# Fitting a nanobody to a Vibrio NlpC/P60 protein

How can one binder satisfy exposed backbone, aromatic rings and scattered charges at once? This site on a Vibrio NlpC/P60 family protein presents all three, and covering any polar group means replacing the water around it.

Target sequence: MKHRSVLMEAYDKWKGVPYLYGGQTRQGVDCSALVQTFFKQNFAYHLPRTTRTQSKVGHSITPFDKKEVGDLLFFKITRKSQHVGIYIGHQQFIHASQSNGVIISRLDNPYWSNKLWQIRRVSFSVSVTD

Starting nanobody: QVQLQESGGGLVQAGGSLRLSCAASGNTSRINVAGWYRQAPGKEREFVASIRRDGIAYYADSVKGRFTISRDNAKNTVYLQMNSLKPEDTAVYYCAVIVDDGYGSPDDFDYWGQGTQVTVSS

This is the structural model for those sequences.
Amino acid sequence: MKHRSVLMEAYDKWKGVPYLYGGQTRQGVDCSALVQTFFKQNFAYHLPRTTRTQSKVGHSITPFDKKEVGDLLFFKITRKSQHVGIYIGHQQFIHASQSNGVIISRLDNPYWSNKLWQIRRVSFSVSVTD
Amino acid sequence: QVQLQESGGGLVQAGGSLRLSCAASGNTSRINVAGWYRQAPGKEREFVASIRRDGIAYYADSVKGRFTISRDNAKNTVYLQMNSLKPEDTAVYYCAVIVDDGYGSPDDFDYWGQGTQVTVSS
């Protein structure tokens, strides 16, 4: 799938970048800025800056097993704290983790699966020409 | 360090076609992704289409099947072929580009054109 290979290319450039609240650069990045940067740099698609506003883009994906590569995964970490990542298939997602920086994590890990509360799909599509 | 010039806008009847051009000059070798946005009066600027250096293109659902984005890297020009135009397509169309390692924040594109008006009459 072309979305996965594009996202993996972007991940290779960003893996290991440390987490920084409010961060927007390779010196430190937060979860929503990483998602914003990936969509801007690879698709020229603008996403809003914050996790809260990102959780309202596109359309909701229900049930969760209909998720596809490129979908945004939203997690409630605490009652007041949300987190966002990008689904890349195979129960994996890319995100900026507070403890580990930019990494790939598994969605079938109960820590993440129990916190997942919404999946959103941005309203654009790939045109494949031979 | 990149300058963008749009052209090809104008007035056209519904069902008609227009081809927009976005000519890039300056340090164009760093352009990674180019795209088109549009803004109708009283509305927010919205994504229309984008194309990567490798030729992969993306389209807003509202224009898919009617619009085609392409790029000619030898001429540093990006095109938007707009077919089956509707009055709802009336807007100012902006070219935008993303460069590798640009200074822009993730909240905006690195460079924008001035815009070109497209008006579709019924």

Every structure and outcome here is computed, and none is measured. Numbering is sequential along each chain, with no antibody scheme. Each step makes substitutions in the parent, the best nanobody so far, and is compared with it.

## Step 1: tyrosine 58 to histidine, aspartate 110 to serine

Q: How does this pair, in binding loops CDR2 and CDR3, fare?

A: It ranks lower, and the parent stays. Tyr58 lies against target His3, Phe43, Phe124 and Val126, while Asp110 forms a salt bridge with target Lys40. The variant has no reliable pose, so neither change can be singled out.

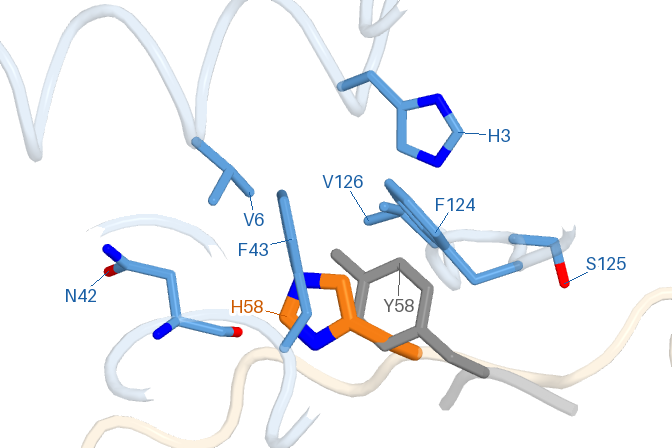
Tyrosine 58 to histidine near target Phe43, Phe124 and Val126, with the old side chain gray, the new orange and the target blue. Dashes in these pictures mark polar contacts in a single prediction; a bond that most other predictions lack is treated as absent in the text.

## Step 2: tyrosine 58 to serine, proline 106 to glutamate

Q: What follows from replacing these CDR2 and CDR3 rings with polar groups?

A: The variant is predicted to bind far better and becomes the parent. Ser58 retains only target Phe124 and Val126, and Glu106 keeps target Gln24 but not Gln36 or Thr37. Framework Asp61 gains a backbone hydrogen bond with target Ser123. Less bulk may let the chains settle together, though neither substitution is isolated.

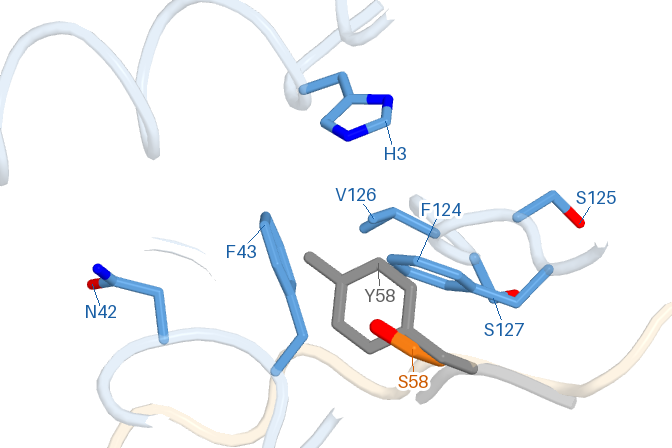
Tyrosine 58 to serine near target Phe43, Phe124 and Val126.

## Step 3: serine 58 to asparagine

Q: How does an amide compare with a hydroxyl here?

A: It ranks far lower, leaving the parent in place. Ser58 sits against target Phe124 and Val126, whereas the Asn58 variant cannot be placed reliably. An amide may be costly to bury beside these hydrophobic groups.

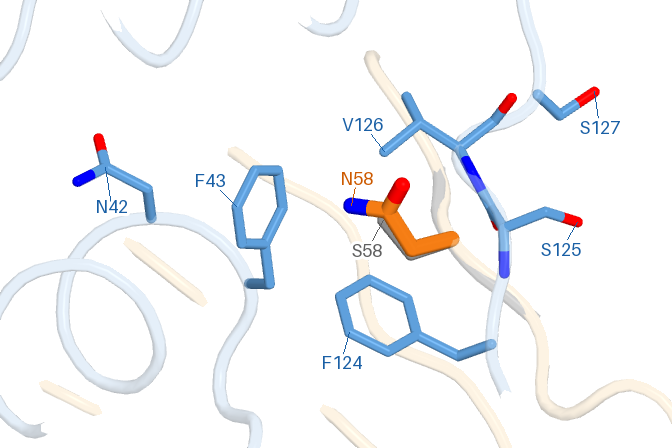
Serine 58 to asparagine, overlaid on the parent's pose near target Phe124 and Val126.

## Step 4: isoleucine 56 to glutamine, serine 58 to alanine, aspartate 110 to arginine

Q: What do these CDR2 and CDR3 changes do together?

A: Predicted binding is far worse, so all are dropped. Ile56 only grazes the target, Ser58 meets its Phe124 and Val126, and Asp110 lies loosely by its Lys40. Arginine could repel that lysine, but without a dependable pose the cause stays open.

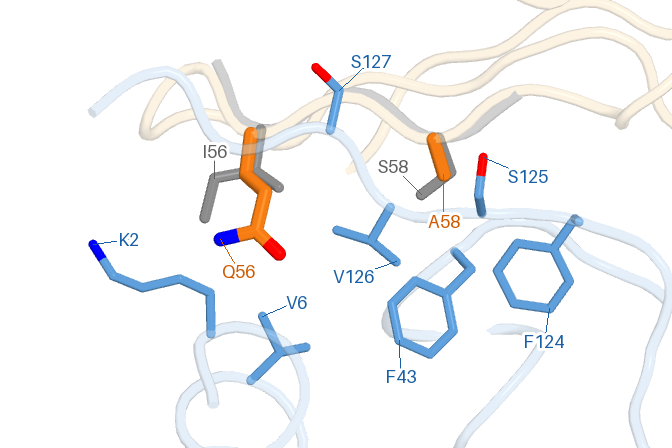
Isoleucine 56 to glutamine and serine 58 to alanine near target Val6, Phe124 and Val126.

## Step 5: aspartate 108 to tyrosine, aspartate 110 to valine

Q: How does CDR3 fare with these acids made neutral?

A: The design ranks lower and is set aside. Asp108 hydrogen-bonds to target His46, while Tyr108 rests on target Gln41 instead. Val110, like the aspartate, hardly reaches target Lys40. Losing negative charge near that lysine may contribute.

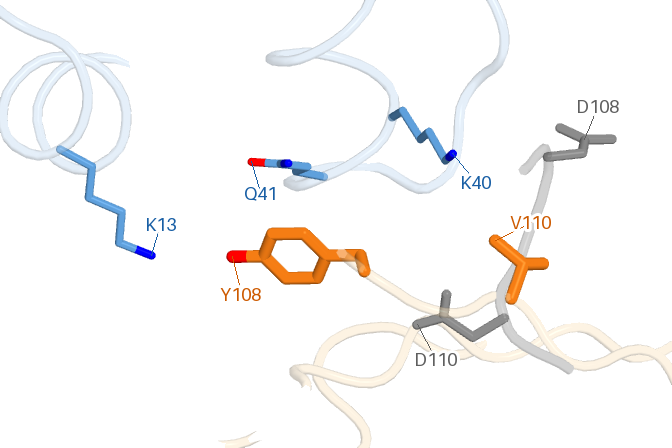
Aspartate 108 to tyrosine and aspartate 110 to valine near target Lys40 and Gln41, with the parent overlaid on the new pose.

## Step 6: alanine 57 to threonine, tyrosine 59 to asparagine

Q: What happens where CDR2 runs alongside the target's backbone?

A: This pair is predicted to bind better and is carried forward. Both positions keep their backbone pairing, 57 with target Ser127 and 59 with target Ser125. Thr57 adds hydrogen bonding to Ser127, plausibly outweighing the loss of tyrosine's contact with that residue.

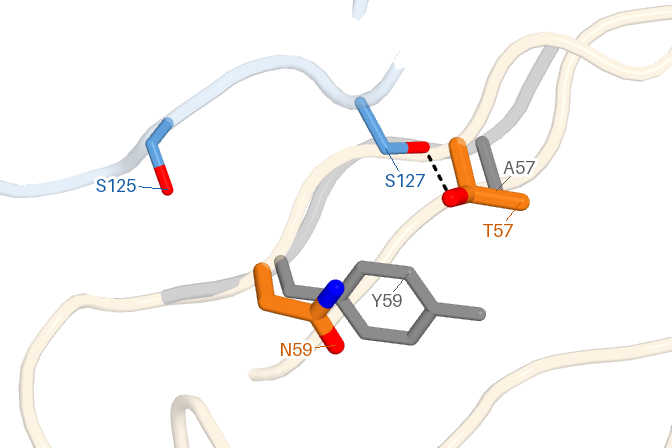
Alanine 57 to threonine and tyrosine 59 to asparagine beside target Ser125 and Ser127.

## Step 7: aspartate 54 to serine, aspartate 110 to serine

Q: What comes of removing an acid from both CDR2 and CDR3?

A: The result ranks far lower, and the parent stands. Asp54 sits near the like charge of target Glu9, but Asp110 in this parent engages target Lys40 and His46. No trustworthy pose emerges; losing those bonds may cost more than easing the repulsion saves.

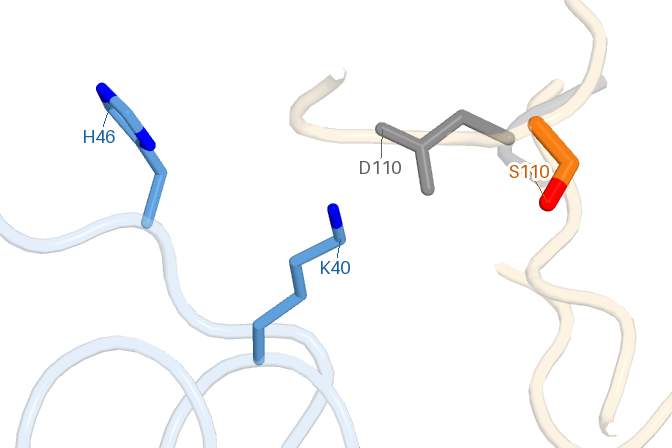
Aspartate 110 to serine near target Lys40 and His46.

## Step 8: aspartate 100 to leucine

Q: How does a hydrophobic side chain do at this CDR3 position?

A: Leucine ranks higher and joins the parent. Asp100 merely brushes target Lys13, whereas Leu100 lies against target Gln41, and binder Glu106 gains contact with target Arg26. A little-used charge seems to give way to useful surface contact.

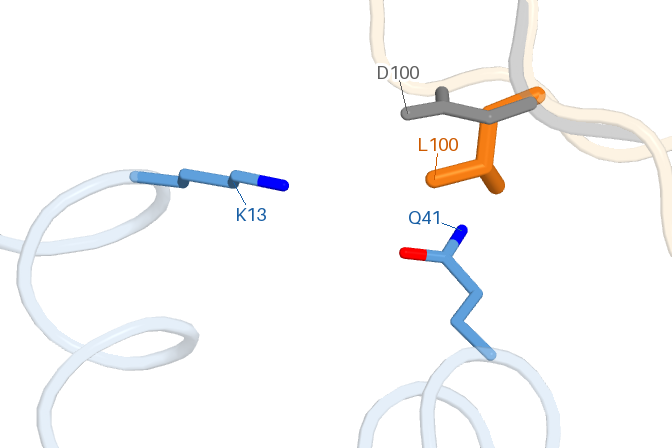
Aspartate 100 to leucine near target Lys13 and Gln41.

## Step 9: asparagine 59 to tyrosine, glutamate 106 to proline

Q: What does restoring these starting residues do?

A: The variant is predicted to bind far worse and is discarded. Tyr59 preserves the backbone pairing with target Ser125. Glu106, however, now touches target Trp14 and Arg26 and bonds through its backbone to Gln41, and Pro106 loses all of this. Proline, with its constrained backbone and no amide hydrogen, is the likelier cause.

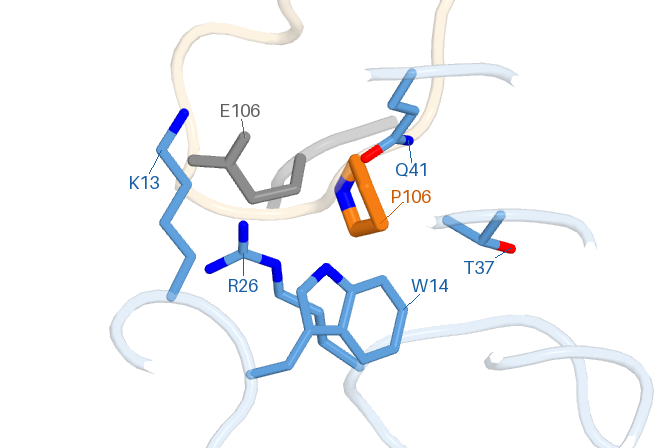
Glutamate 106 to proline near target Trp14, Arg26 and Gln41.

## Step 10: valine 33 to isoleucine, glutamate 106 to leucine, aspartate 110 to glutamate

Q: How do these CDR1 and CDR3 substitutions combine?

A: Together they rank higher, giving a new parent. Ile33 keeps valine's contacts with target Phe43 and Ala44. Leu106 holds glutamate's contacts and adds target Lys13, suggesting that this patch suits a hydrocarbon chain. The longer Glu110 maintains the salt bridge to target Lys40 and also hydrogen-bonds to His46. Individual contributions cannot be separated.

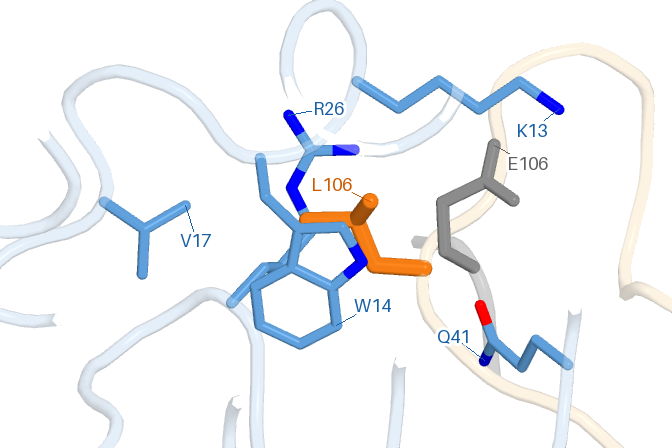
Glutamate 106 to leucine near target Lys13, Trp14 and Arg26.

## Step 11: glycine 55 to lysine, aspartate 107 to glutamate

Q: What do longer side chains do at these CDR2 and CDR3 positions?

A: The ranking is about level, so the parent remains. Gly55 has no lasting contact, while Lys55 makes a backbone hydrogen bond to target Thr129. Either acid at 107 only skims target Gln41. Both positions appear peripheral.

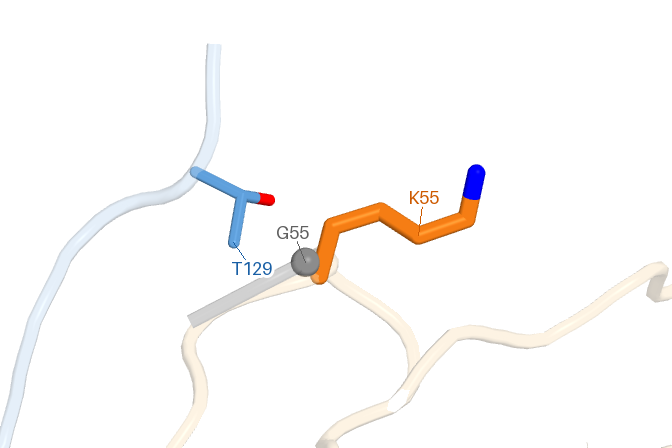
Glycine 55 to lysine near target Thr129.

## Step 12: serine 50 to glycine, glycine 104 to isoleucine, leucine 106 to valine

Q: What follows from redistributing bulk across CDR2 and CDR3?

A: This combination ranks far lower and is not kept. Gly50 lacks serine's hydrogen bond to the target's Phe43 backbone. Val106 loses target Lys13, Trp14, Arg26 and Gln41, and Ile104, like glycine, makes only glancing contact. The pose shifts and CDR1 contacts break, perhaps because separate anchors weaken together.

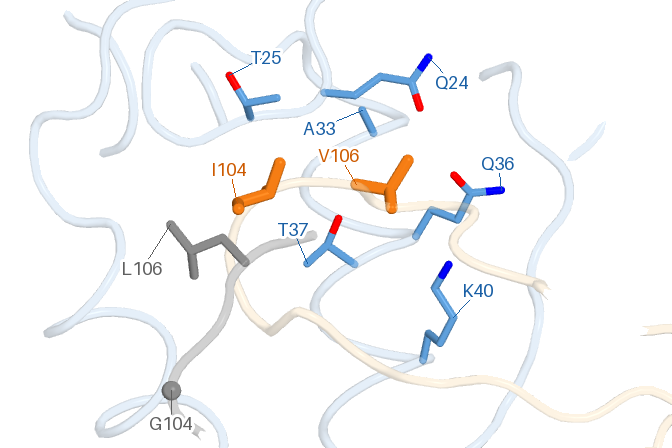
Glycine 104 to isoleucine and leucine 106 to valine near target Gln24 and Thr25, with the parent overlaid on the new pose.

## Step 13: serine 58 to lysine

Q: How does a long, charged side chain do at this CDR2 position?

A: Lysine is predicted to bind far worse, and serine stays. Ser58 touches target Phe124, but the variant finds no convincing pose. As with asparagine, a larger polar group probably fits this hydrophobic spot poorly.

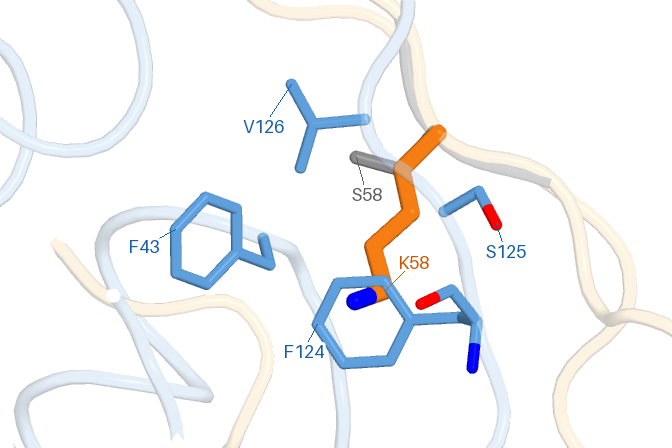
Serine 58 to lysine, overlaid on the parent's pose near target Phe43 and Phe124.

## Step 14: serine 50 to asparagine, aspartate 107 to glutamate

Q: What is the effect of slightly enlarging these polar residues?

A: The pair ranks far lower, with no reliable pose, and is dropped. Ser50 bonds to the target's Phe43 backbone, while Asp107 scarcely meets the target. Since Glu107 is tolerated in step 11, suspicion falls on Asn50.

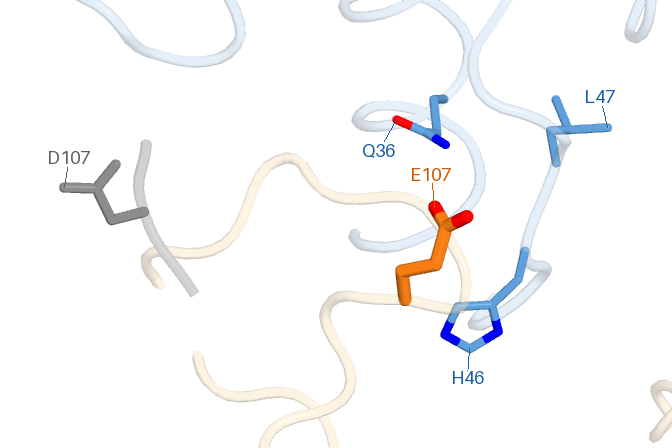
Aspartate 107 to glutamate, overlaid on the parent's pose near target Gln36 and His46.

## Step 15: asparagine 32 to leucine, asparagine 59 to phenylalanine, aspartate 108 to arginine

Q: How does one change in each binding loop play out?

A: Predicted binding is far worse, and the parent holds. Leu32 cannot make asparagine's hydrogen bond to the target's Gln41 backbone, though Phe59 still pairs with target Ser125. Arg108 contacts Gln41 but trades aspartate's salt bridge with target Lys40 for a like charge near Lys13. Both losses could matter.

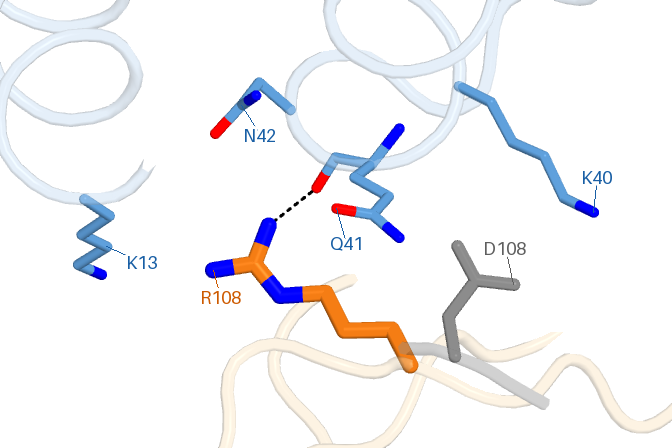
Aspartate 108 to arginine near target Lys13, Lys40 and Gln41.

## Step 16: isoleucine 33 to valine, glutamate 110 to aspartate

Q: What does trimming a carbon from each side chain do?

A: It lowers the ranking, so the longer residues stay. Val33 still covers target Phe43 and Ala44 and adds Asn42. Asp110 loses glutamate's hold on target Lys40 and His46, which suggests that reach matters in this parent.

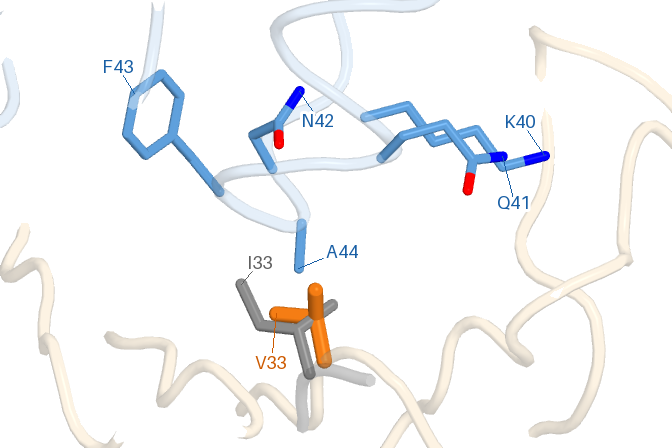
Isoleucine 33 to valine near target Asn42, Phe43 and Ala44.

## Step 17: isoleucine 56 to leucine, glutamate 110 to aspartate

Q: What if an isomer swap in CDR2 accompanies the shorter acid?

A: The variant ranks far lower and is set aside. Position 56 moves from target Lys2 to Val128, and Asp110 again loses its partners. Binder Asn32, Leu106 and Asp108 also shed contacts. The larger drop hints that branching at 56 matters, though it is not tested alone.

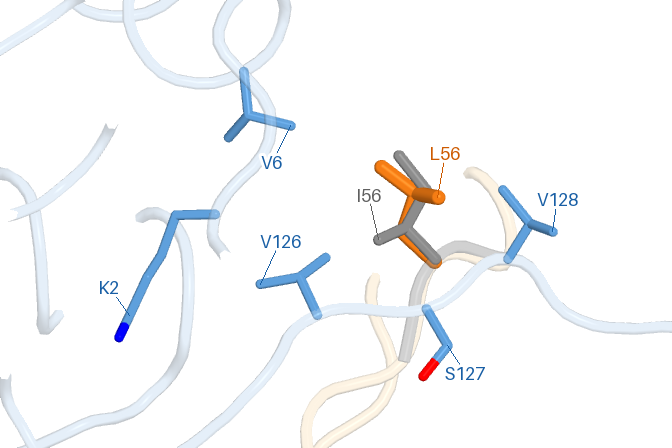
Isoleucine 56 to leucine near target Lys2 and Val128.

## Step 18: asparagine 32 to leucine, serine 50 to arginine

Q: How do these replacements in CDR1 and CDR2 fare?

A: They are predicted to bind far worse, leaving the parent unchanged. Asn32 and Ser50 bond to the target's backbone at Gln41 and Phe43, respectively. The variant has no dependable pose; leucine cannot supply such a bond, and arginine may be too large.

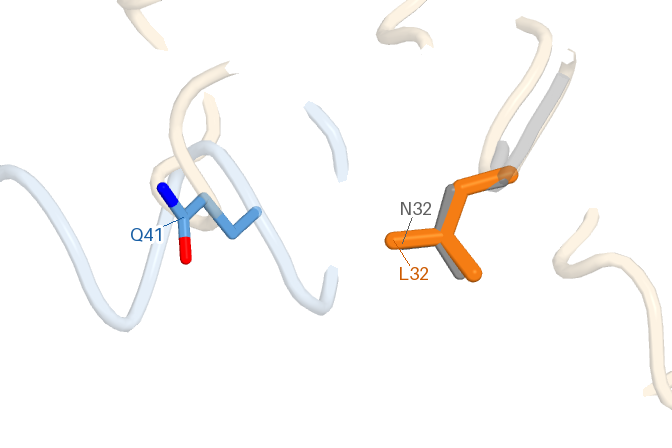
Asparagine 32 to leucine, overlaid on the parent's pose near target Gln41.

## What this target wants

The best design comes from step 10. It ranks far higher than the start, with a confidently predicted interface, and carries Ile33, Thr57, Ser58, Asn59, Leu100, Leu106 and Glu110.

Final nanobody: QVQLQESGGGLVQAGGSLRLSCAASGNTSRINIAGWYRQAPGKEREFVASIRRDGITSNADSVKGRFTISRDNAKNTVYLQMNSLKPEDTAVYYCAVIVLDGYGSLDDFEYWGQGTQVTVSS

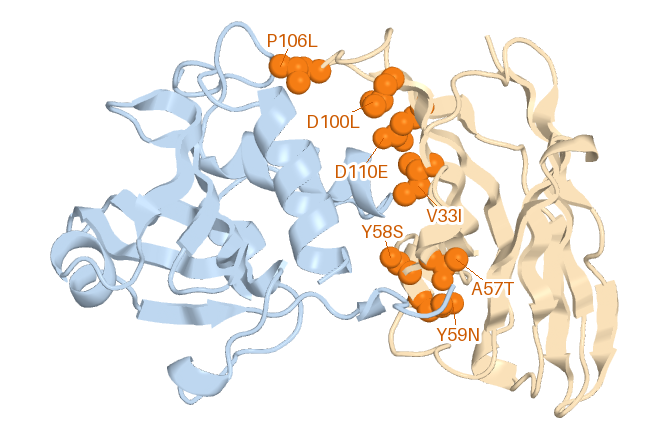
The final complex, with the target pale blue, the binder pale orange and side chains differing from the start as orange spheres.

The predictions favor a binder that satisfies the target's exposed backbone. Binder Asn32, Tyr37 and Ser50 bond to target Gln41, Ala44 and Phe43, while binder positions 57, 59 and 61 pair with target Ser127, Ser125 and Ser123. Serine is preferred at binder position 58, beside target Phe124.

They also favor hydrophobic cover: binder Ile33 and Phe47 around target Phe43 to Tyr45, Leu100 against target Gln41, and Leu106 against target Lys13, Trp14 and Arg26. Charges should be complementary, with binder Arg52 facing target Glu9 and acids at 108 and 110 facing target Lys40. Glutamate at 110 also reaches target His46.

The predictions argue against larger polar residues at 58. Less certainly, since these changes come in combinations, they discourage replacing Asn32 or Ser50, putting proline or valine at 106, and neutralizing or reversing the acids at 108 and 110.